# Side-chain replacements in a nanobody against an AbiEii/AbiGii family protein

The surface covered by this nanobody had two main parts: a helical face bearing both charged and nonpolar side chains, and a neighboring loop displaying a tryptophan. It belonged to a nucleotidyl transferase of the AbiEii/AbiGii toxin family from Curtobacterium, possibly represented here by a single domain. All structures and binding outcomes below were predicted by computer, and none was measured.

Target sequence: MPAPEYVMVAIEQQIADKVAAMMERSHGGDGRSSRAKDLVDLALIAQNLPCDAGLLRDALEVQITTRGLDPFVQVDASDSIQRTFATVAKKAPDLRITWQDAVALTNRMVGPVLTGAIAAGRWDPQWGAWR

Starting nanobody sequence: QVQLVESGGGLVQAGGSLRLSCAASGSTSSIYNMGWYRQAPGKERELVAAIRIGSDRTYYADSVKGRFTISRDNAKNTVYLQMNSLKPEDTAVYYCAALAISSDTDYWGQGTQVTVSS

Predicted starting complex, target first:
Amino acid sequence: MPAPEYVMVAIEQQIADKVAAMMERSHGGDGRSSRAKDLVDLALIAQNLPCDAGLLRDALEVQITTRGLDPFVQVDASDSIQRTFATVAKKAPDLRITWQDAVALTNRMVGPVLTGAIAAGRWDPQWGAWR
Amino acid sequence: QVQLVESGGGLVQAGGSLRLSCAASGSTSSIYNMGWYRQAPGKERELVAAIRIGSDRTYYADSVKGRFTISRDNAKNTVYLQMNSLKPEDTAVYYCAALAISSDTDYWGQGTQVTVSS
């Protein structure tokens, strides 16, 4: 009996999924804490994990196309995310930033890829910049 | 705007120690990270050590772990790099850097030379 193969979701795909979830148009009233968790997770990824600019661009393009999103050049936090971020972020005690800082950090990571300012490179999570 | 002023570089024999200081002034409330990069001739600039403002989480390049210690004085917006057991390969220009979370670019000092003789 063959062992199941591990399916590893690349971090770039996880980033793109969370960005797309945050940027989707309003849907029924289920996602408020989930949307703030997406921002928390994006900030944690930006603080802790490297990623590849080309792979991130490809993953973002796929998510934007498949979800039919309007084009965007940065991630925004809804009013709901702004109000609930601090409560959700308590579950990630090492994060220690405001929702404004989480949006800004996330956009330092994804913004240059969205605009095409970075076509290649690797995200340095220890500093918060592309190399 | 943030201004960074470095001090403490110089010439030292292998095995010796130096302490670098970096004082930040200006609009310092938005600083997210402070740290030290270094650049040897003909090499790319590399992050040596960083400290996250607020949480005091630190980072060290593998080549300096156990020898270098980054710290800060909260009251003075000053970051220090204690460099012990220095090796000739530590010879470089050391740059203080600050990341302001909302800025498009990082802030940099003018650099201070560290030279380790064998």

Residues are numbered sequentially along each chain, without an antibody numbering scheme. Each variant carried one replacement and was compared with the parent sequence, meaning the best design up to that point.

## Asn33Lys

Binder Asn33, in CDR1, hydrogen-bonded to the backbone of target Gln126 and Trp127 and lay against the tryptophan. Replacing it with lysine greatly weakened predicted binding. The variant had no reliable pose from which to read contacts. A short amide can meet backbone groups at close range, and the longer lysine probably could not reproduce that geometry.

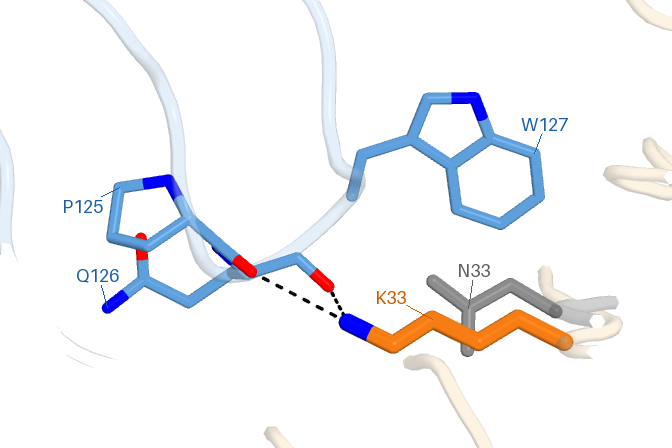
Asn33Lys beside target Pro125, Gln126 and Trp127, with the old side chain in gray, the new one in orange and target residues in blue. Only one of the repeated predictions is pictured each time, with dashes for its possible hydrogen bonds; the description keeps to bonds found in a majority of the models.

## Ser55Gly

Binder Ser55, in CDR2, only grazed target Arg96. Between Ser55Gly and the parent sequence, the predicted advantage went to the parent by a wide margin. Glycine made no persistent contact, and binder Asp106 stopped packing against target Trp127. These small changes hardly explained the result, although glycine's extra backbone freedom may have loosened the loop.

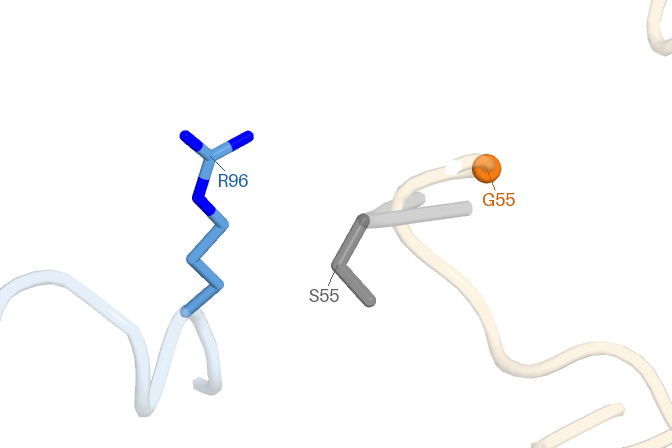
Ser55Gly near target Arg96.

## Ile101Tyr

Binder Ile101, in CDR3, rested on Asp101, Ala104 and Leu105 of the target helix. Computationally, the binder carrying tyrosine here compared very unfavorably with the parent sequence. No dependable binding arrangement emerged. Isoleucine is compact and branches close to the backbone, so a long aromatic side chain may have been the wrong shape for this patch.

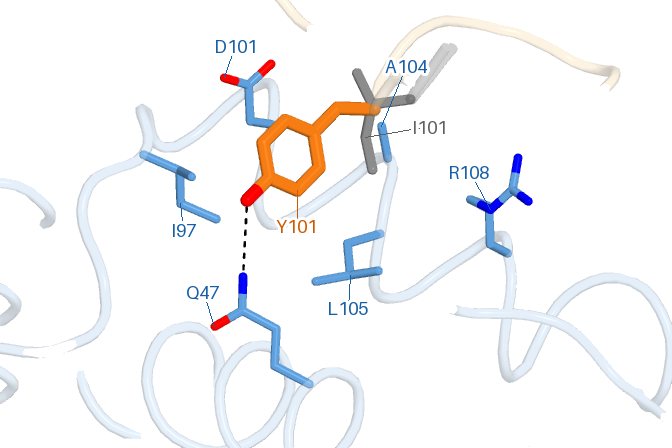
Ile101Tyr with target Gln47, Ile97, Asp101, Ala104, Leu105 and Arg108.

## Tyr59Glu

Binder Tyr59, in CDR2, lay against target Gln126. Glutamate in its place sharply reduced predicted binding, and the nanobody's placement became uncertain. The replacement removed a broad packing surface and brought a negative charge into the neighborhood of target Asp124. Either change could have contributed.

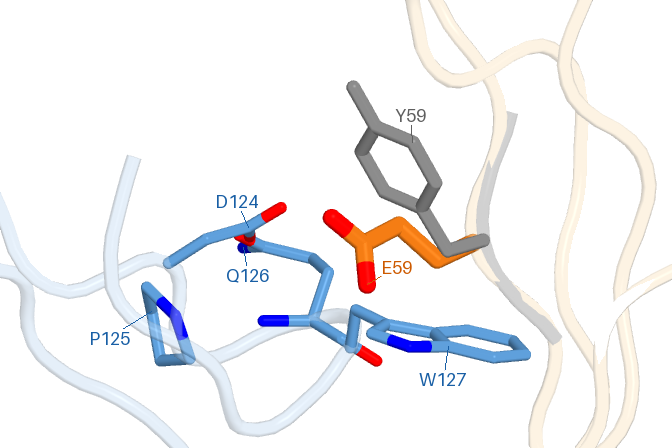
Tyr59Glu laid onto the parent's pose, with target Asp124, Pro125, Gln126 and Trp127.

## Asn33Trp

Tryptophan next replaced binder Asn33, the hydrogen-bonding partner of the target backbone at Gln126 and Trp127. The computed comparison strongly favored the parent sequence, and the variant found no convincing pose. Aromatic rings can pack well together, but this one probably needed more room than was available and could not substitute for the amide's hydrogen bonds.

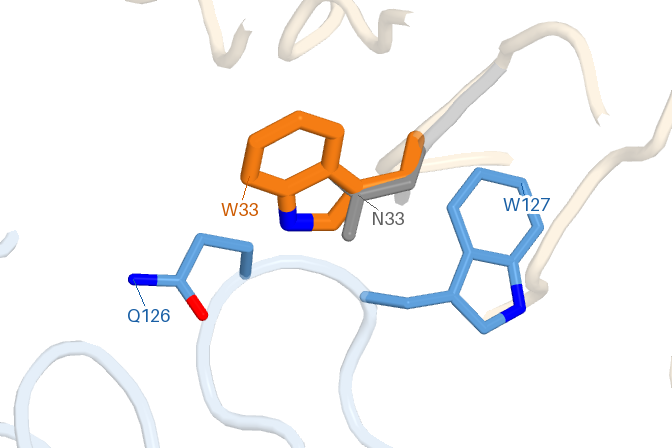
Asn33Trp laid onto the parent's pose, with target Gln126 and Trp127.

## Ala97Phe

Binder Ala97, at the base of CDR3, touched target Trp127 with its methyl group. In the model, the phenylalanine variant bound much less favorably than the parent sequence, and its position on the target was unresolved. Binder Asn33, Tyr37, Leu47, Ala50, Leu99 and Asp106 also surrounded that tryptophan, so an added ring probably competed for the space it occupied.

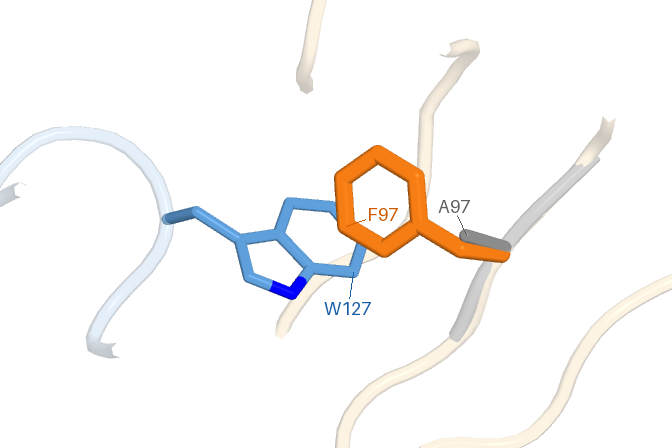
Ala97Phe laid onto the parent's pose, with target Trp127.

## Ala97Glu

The same binder alanine, in contact with target Trp127, was changed to glutamate. This severely weakened predicted binding, again without a trustworthy pose. Like phenylalanine, glutamate is larger than alanine, which suggested crowding as a shared cause. Burying a carboxylate against the tryptophan could have added the cost of stripping away its water.

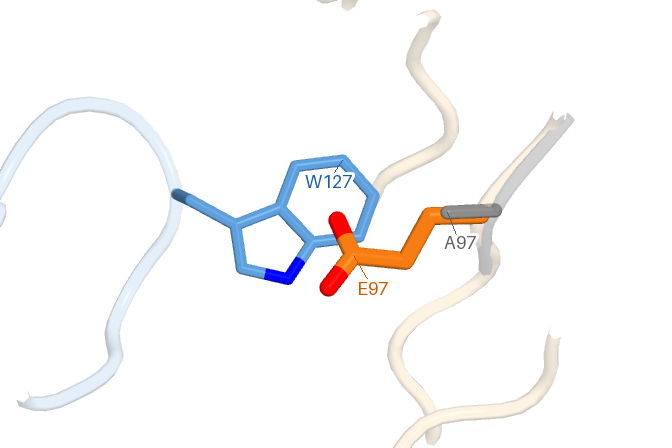
Ala97Glu laid onto the parent's pose, with target Trp127.

## Asn33Arg

Arginine was substituted for binder Asn33, which contacted the ring of target Trp127 and the backbone there and at Gln126. The parent sequence held a large predicted advantage, and the variant could not be placed with confidence. Arginine has several hydrogen-bond donors, but they sit at the end of a long chain. Together with lysine and tryptophan, it suggested that this position needed short reach.

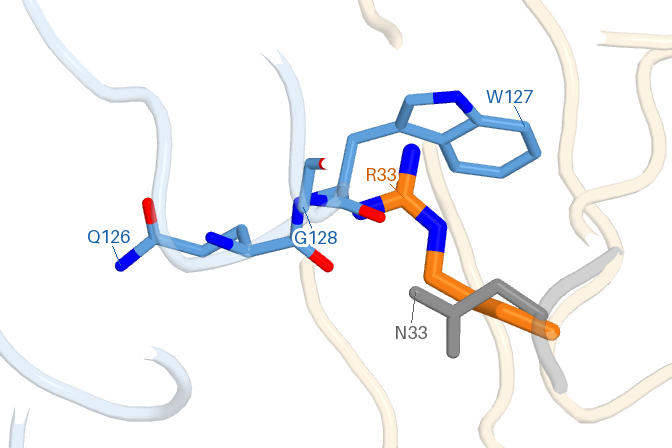
Asn33Arg laid onto the parent's pose, with target Gln126, Trp127 and Gly128.

## Gly35Lys

Binder Gly35, at the end of CDR1, had only marginal contact with target Trp127. Computationally, the lysine variant bound unfavorably compared with the parent sequence. Lysine did pack against the tryptophan, but the nanobody shifted. Binder Asn33 lost its hydrogen bonds to the target backbone, while binder Tyr32 gave up its hydrogen bond to target Gln47 for contacts with target Pro125 and Trp127. The added side chain apparently pushed the binder out of a better arrangement.

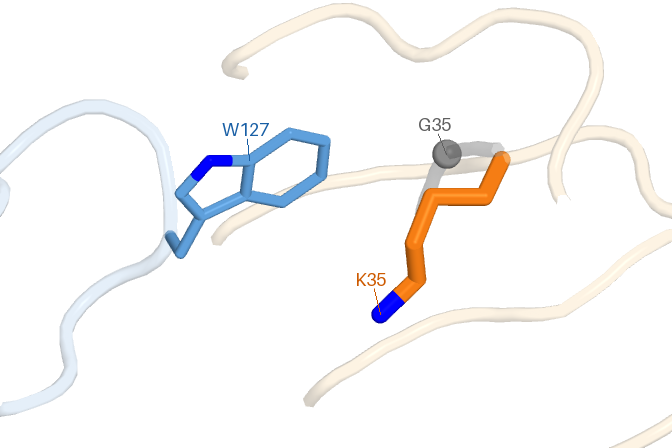
Gly35Lys beside target Trp127.

## Asp106Glu

Binder Asp106, in CDR3, formed a salt bridge with target Arg108 and both hydrogen-bonded to and packed against target Trp127. Lengthening it to glutamate improved predicted binding, and this variant became the parent sequence.

Glu106 kept the salt bridge and hydrogen bond, though not the packing. Target Arg108 gained a salt bridge with binder Asp104 and contact with binder Ile101, while losing its hydrogen bond to the backbone of binder Ser103. Binder Tyr32 also lost contact with target Leu105. The extra methylene may have let CDR3 settle with both acids around the arginine.

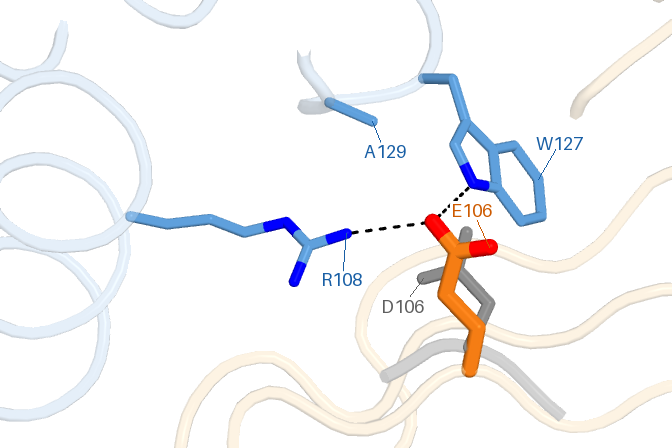
Asp106Glu with target Arg108, Trp127 and Ala129.

## Asn33Lys on the Glu106 parent

Binder Asn33 still hydrogen-bonded to the backbone of target Gln126 and Trp127 when lysine was introduced into this parent. The predicted comparison went heavily in favor of the parent sequence, and no reliable pose appeared. The altered CDR3 evidently had not relaxed the preference for a short amide in CDR1.

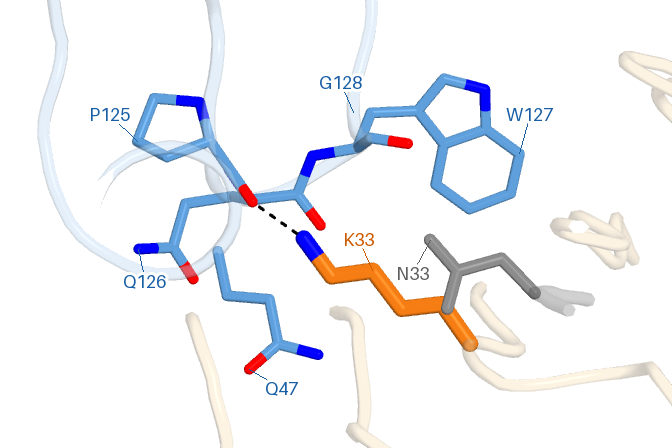
Asn33Lys with target Gln47, Pro125, Gln126, Trp127 and Gly128.

## Ser102Arg

Binder Ser102, in CDR3, only brushed target Asp101 and Ala104. In the model, the binder carrying arginine here bound more favorably than the parent sequence, and it became the new parent, with Glu106 retained.

Arg102 formed a salt bridge with target Asp101, hydrogen-bonded to target Thr98 and lay along target Gln100. Binder Tyr32 also regained contact with target Leu105. Length and positive charge, which seemed unsuitable at binder position 33, probably helped here by reaching polar partners that serine could not.

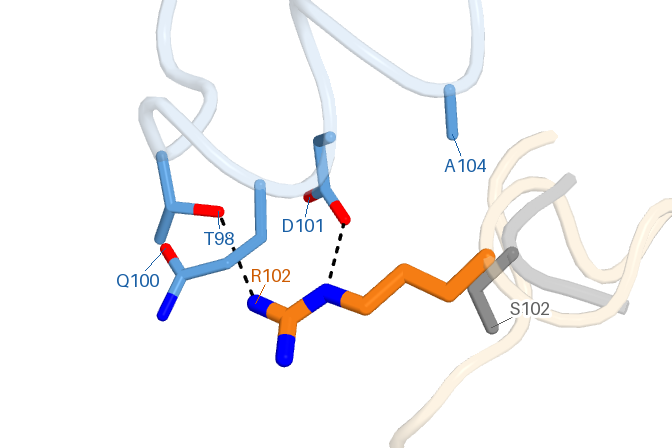
Ser102Arg with target Thr98, Gln100, Asp101 and Ala104.

## Arg102Asn

Binder Arg102, engaged with target Thr98, Gln100 and Asp101, was replaced by asparagine. Predicted binding fell steeply. Asparagine lost those contacts and merely skimmed target Ala104. Target Arg108 recovered its hydrogen bond to the backbone of binder Ser103, but lost its contact with binder Ile101 and its salt bridges with binder Asp104 and Glu106. As with serine, a short neutral side chain seemed insufficient, and the wider losses suggested that this position influenced how the whole loop sat.

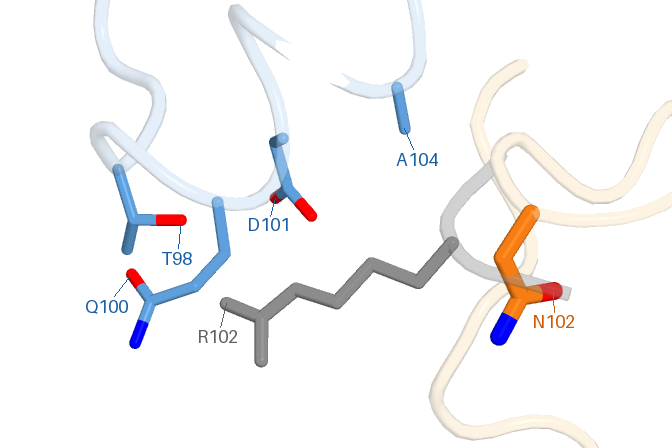
Arg102Asn with target Thr98, Gln100, Asp101 and Ala104.

## Ile101Phe

Binder Ile101 now touched target Asp101, Ala104, Leu105 and Arg108. Set against Ile101Phe, the parent sequence had a large computed advantage. Phenylalanine reached target Ile97 but left Ala104 and Arg108. Both salt bridges to target Arg108 disappeared, as did the hydrogen bond from binder Arg102 to target Thr98. Binder Leu99 gained contact with target Gly128, and the backbone of binder Ser103 bonded to target Arg108. The ring probably displaced CDR3 at the expense of its polar contacts.

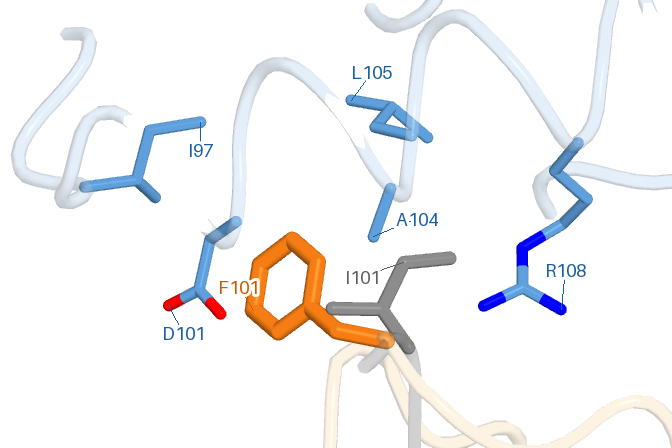
Ile101Phe with target Ile97, Asp101, Ala104, Leu105 and Arg108.

## Ile101Tyr on the Arg102/Glu106 parent

Tyrosine replaced binder Ile101 on the same patch of target Asp101, Ala104, Leu105 and Arg108. Computationally, this variant bound far less favorably than the parent sequence. Like phenylalanine, tyrosine touched target Ile97, Asp101 and Leu105. Target Arg108 gained hydrogen bonds to the binder backbone at Ala100 and Ser103 but lost its salt bridge with binder Asp104. Binder Tyr32 lost its bond to target Gln47, and binder Arg102 came off target Gln100. The similar behavior of both rings pointed to shape more than to the hydroxyl.

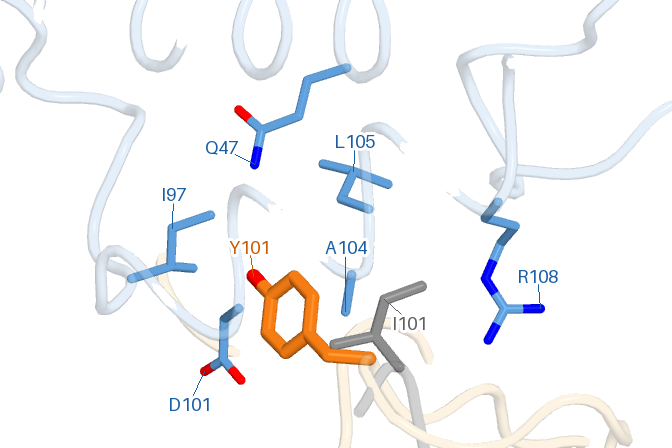
Ile101Tyr with target Gln47, Ile97, Asp101, Ala104, Leu105 and Arg108.

## Ile101Val

Binder Ile101, packed on the target helix from Asp101 to Arg108, was shortened to valine. This had no appreciable effect on predicted binding, and the parent sequence was kept. Valine still touched target Asp101, Ala104 and Leu105, though not Arg108, and binder Leu99 picked up target Gly128. Valine shares isoleucine's branch at the beta carbon, which probably preserved the essential fit.

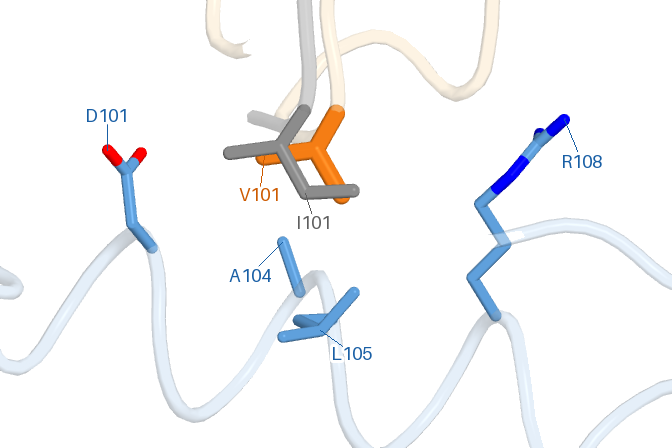
Ile101Val with target Asp101, Ala104, Leu105 and Arg108.

## Ile101Met

Methionine took the place of binder Ile101 against target Asp101, Ala104, Leu105 and Arg108. The predicted advantage lay strongly with the parent sequence. Methionine lost only the contact with target Asp101, which did not readily explain so large a difference. Taken with the aromatic and valine variants, it suggested that compact beta branching mattered more than hydrophobicity alone.

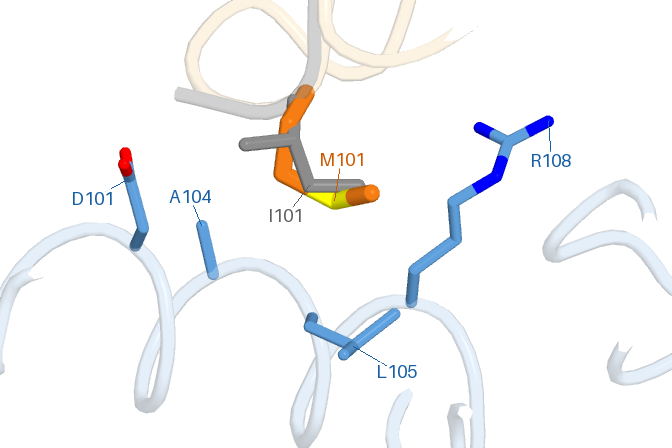
Ile101Met with target Asp101, Ala104, Leu105 and Arg108.

## The resulting design

The best design carried Asp106Glu and Ser102Arg. It was predicted to bind far better than the starting nanobody, with a confidently modelled interface.

Final nanobody sequence: QVQLVESGGGLVQAGGSLRLSCAASGSTSSIYNMGWYRQAPGKERELVAAIRIGSDRTYYADSVKGRFTISRDNAKNTVYLQMNSLKPEDTAVYYCAALAIRSDTEYWGQGTQVTVSS

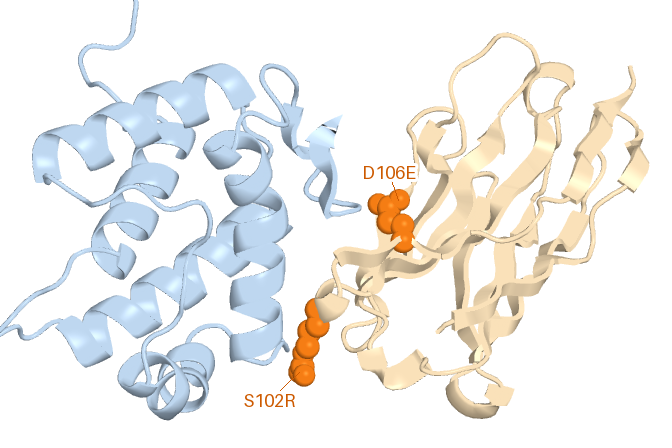
The whole final complex, with the target in pale blue, the binder in pale orange and the side chains that differ from the start as orange spheres.

## What the predictions favored on this target

Around target Trp127, the predictions favored a close-fitting cradle. Binder Asn33 supplied short hydrogen bonds to the target backbone, while Gly35 and Ala97 apparently left room for the ring, and every enlargement tried at these positions lowered predicted binding. Binder Tyr37, Leu47, Ala50 and Leu99 completed the cradle but were not varied. Neither were binder Tyr32, Arg52 and Arg57, which contacted the region of target Gln47 and Asn48. In CDR2, tyrosine was preferred to glutamate at position 59, and serine to glycine at 55.

On the target helix, the predictions favored isoleucine or valine at binder position 101, flanked by complementary charges: binder Arg102 for target Asp101, and binder Asp104 and Glu106 for target Arg108. They argued against rings or methionine at binder position 101, short neutral side chains at 102, and added bulk around the target's tryptophan.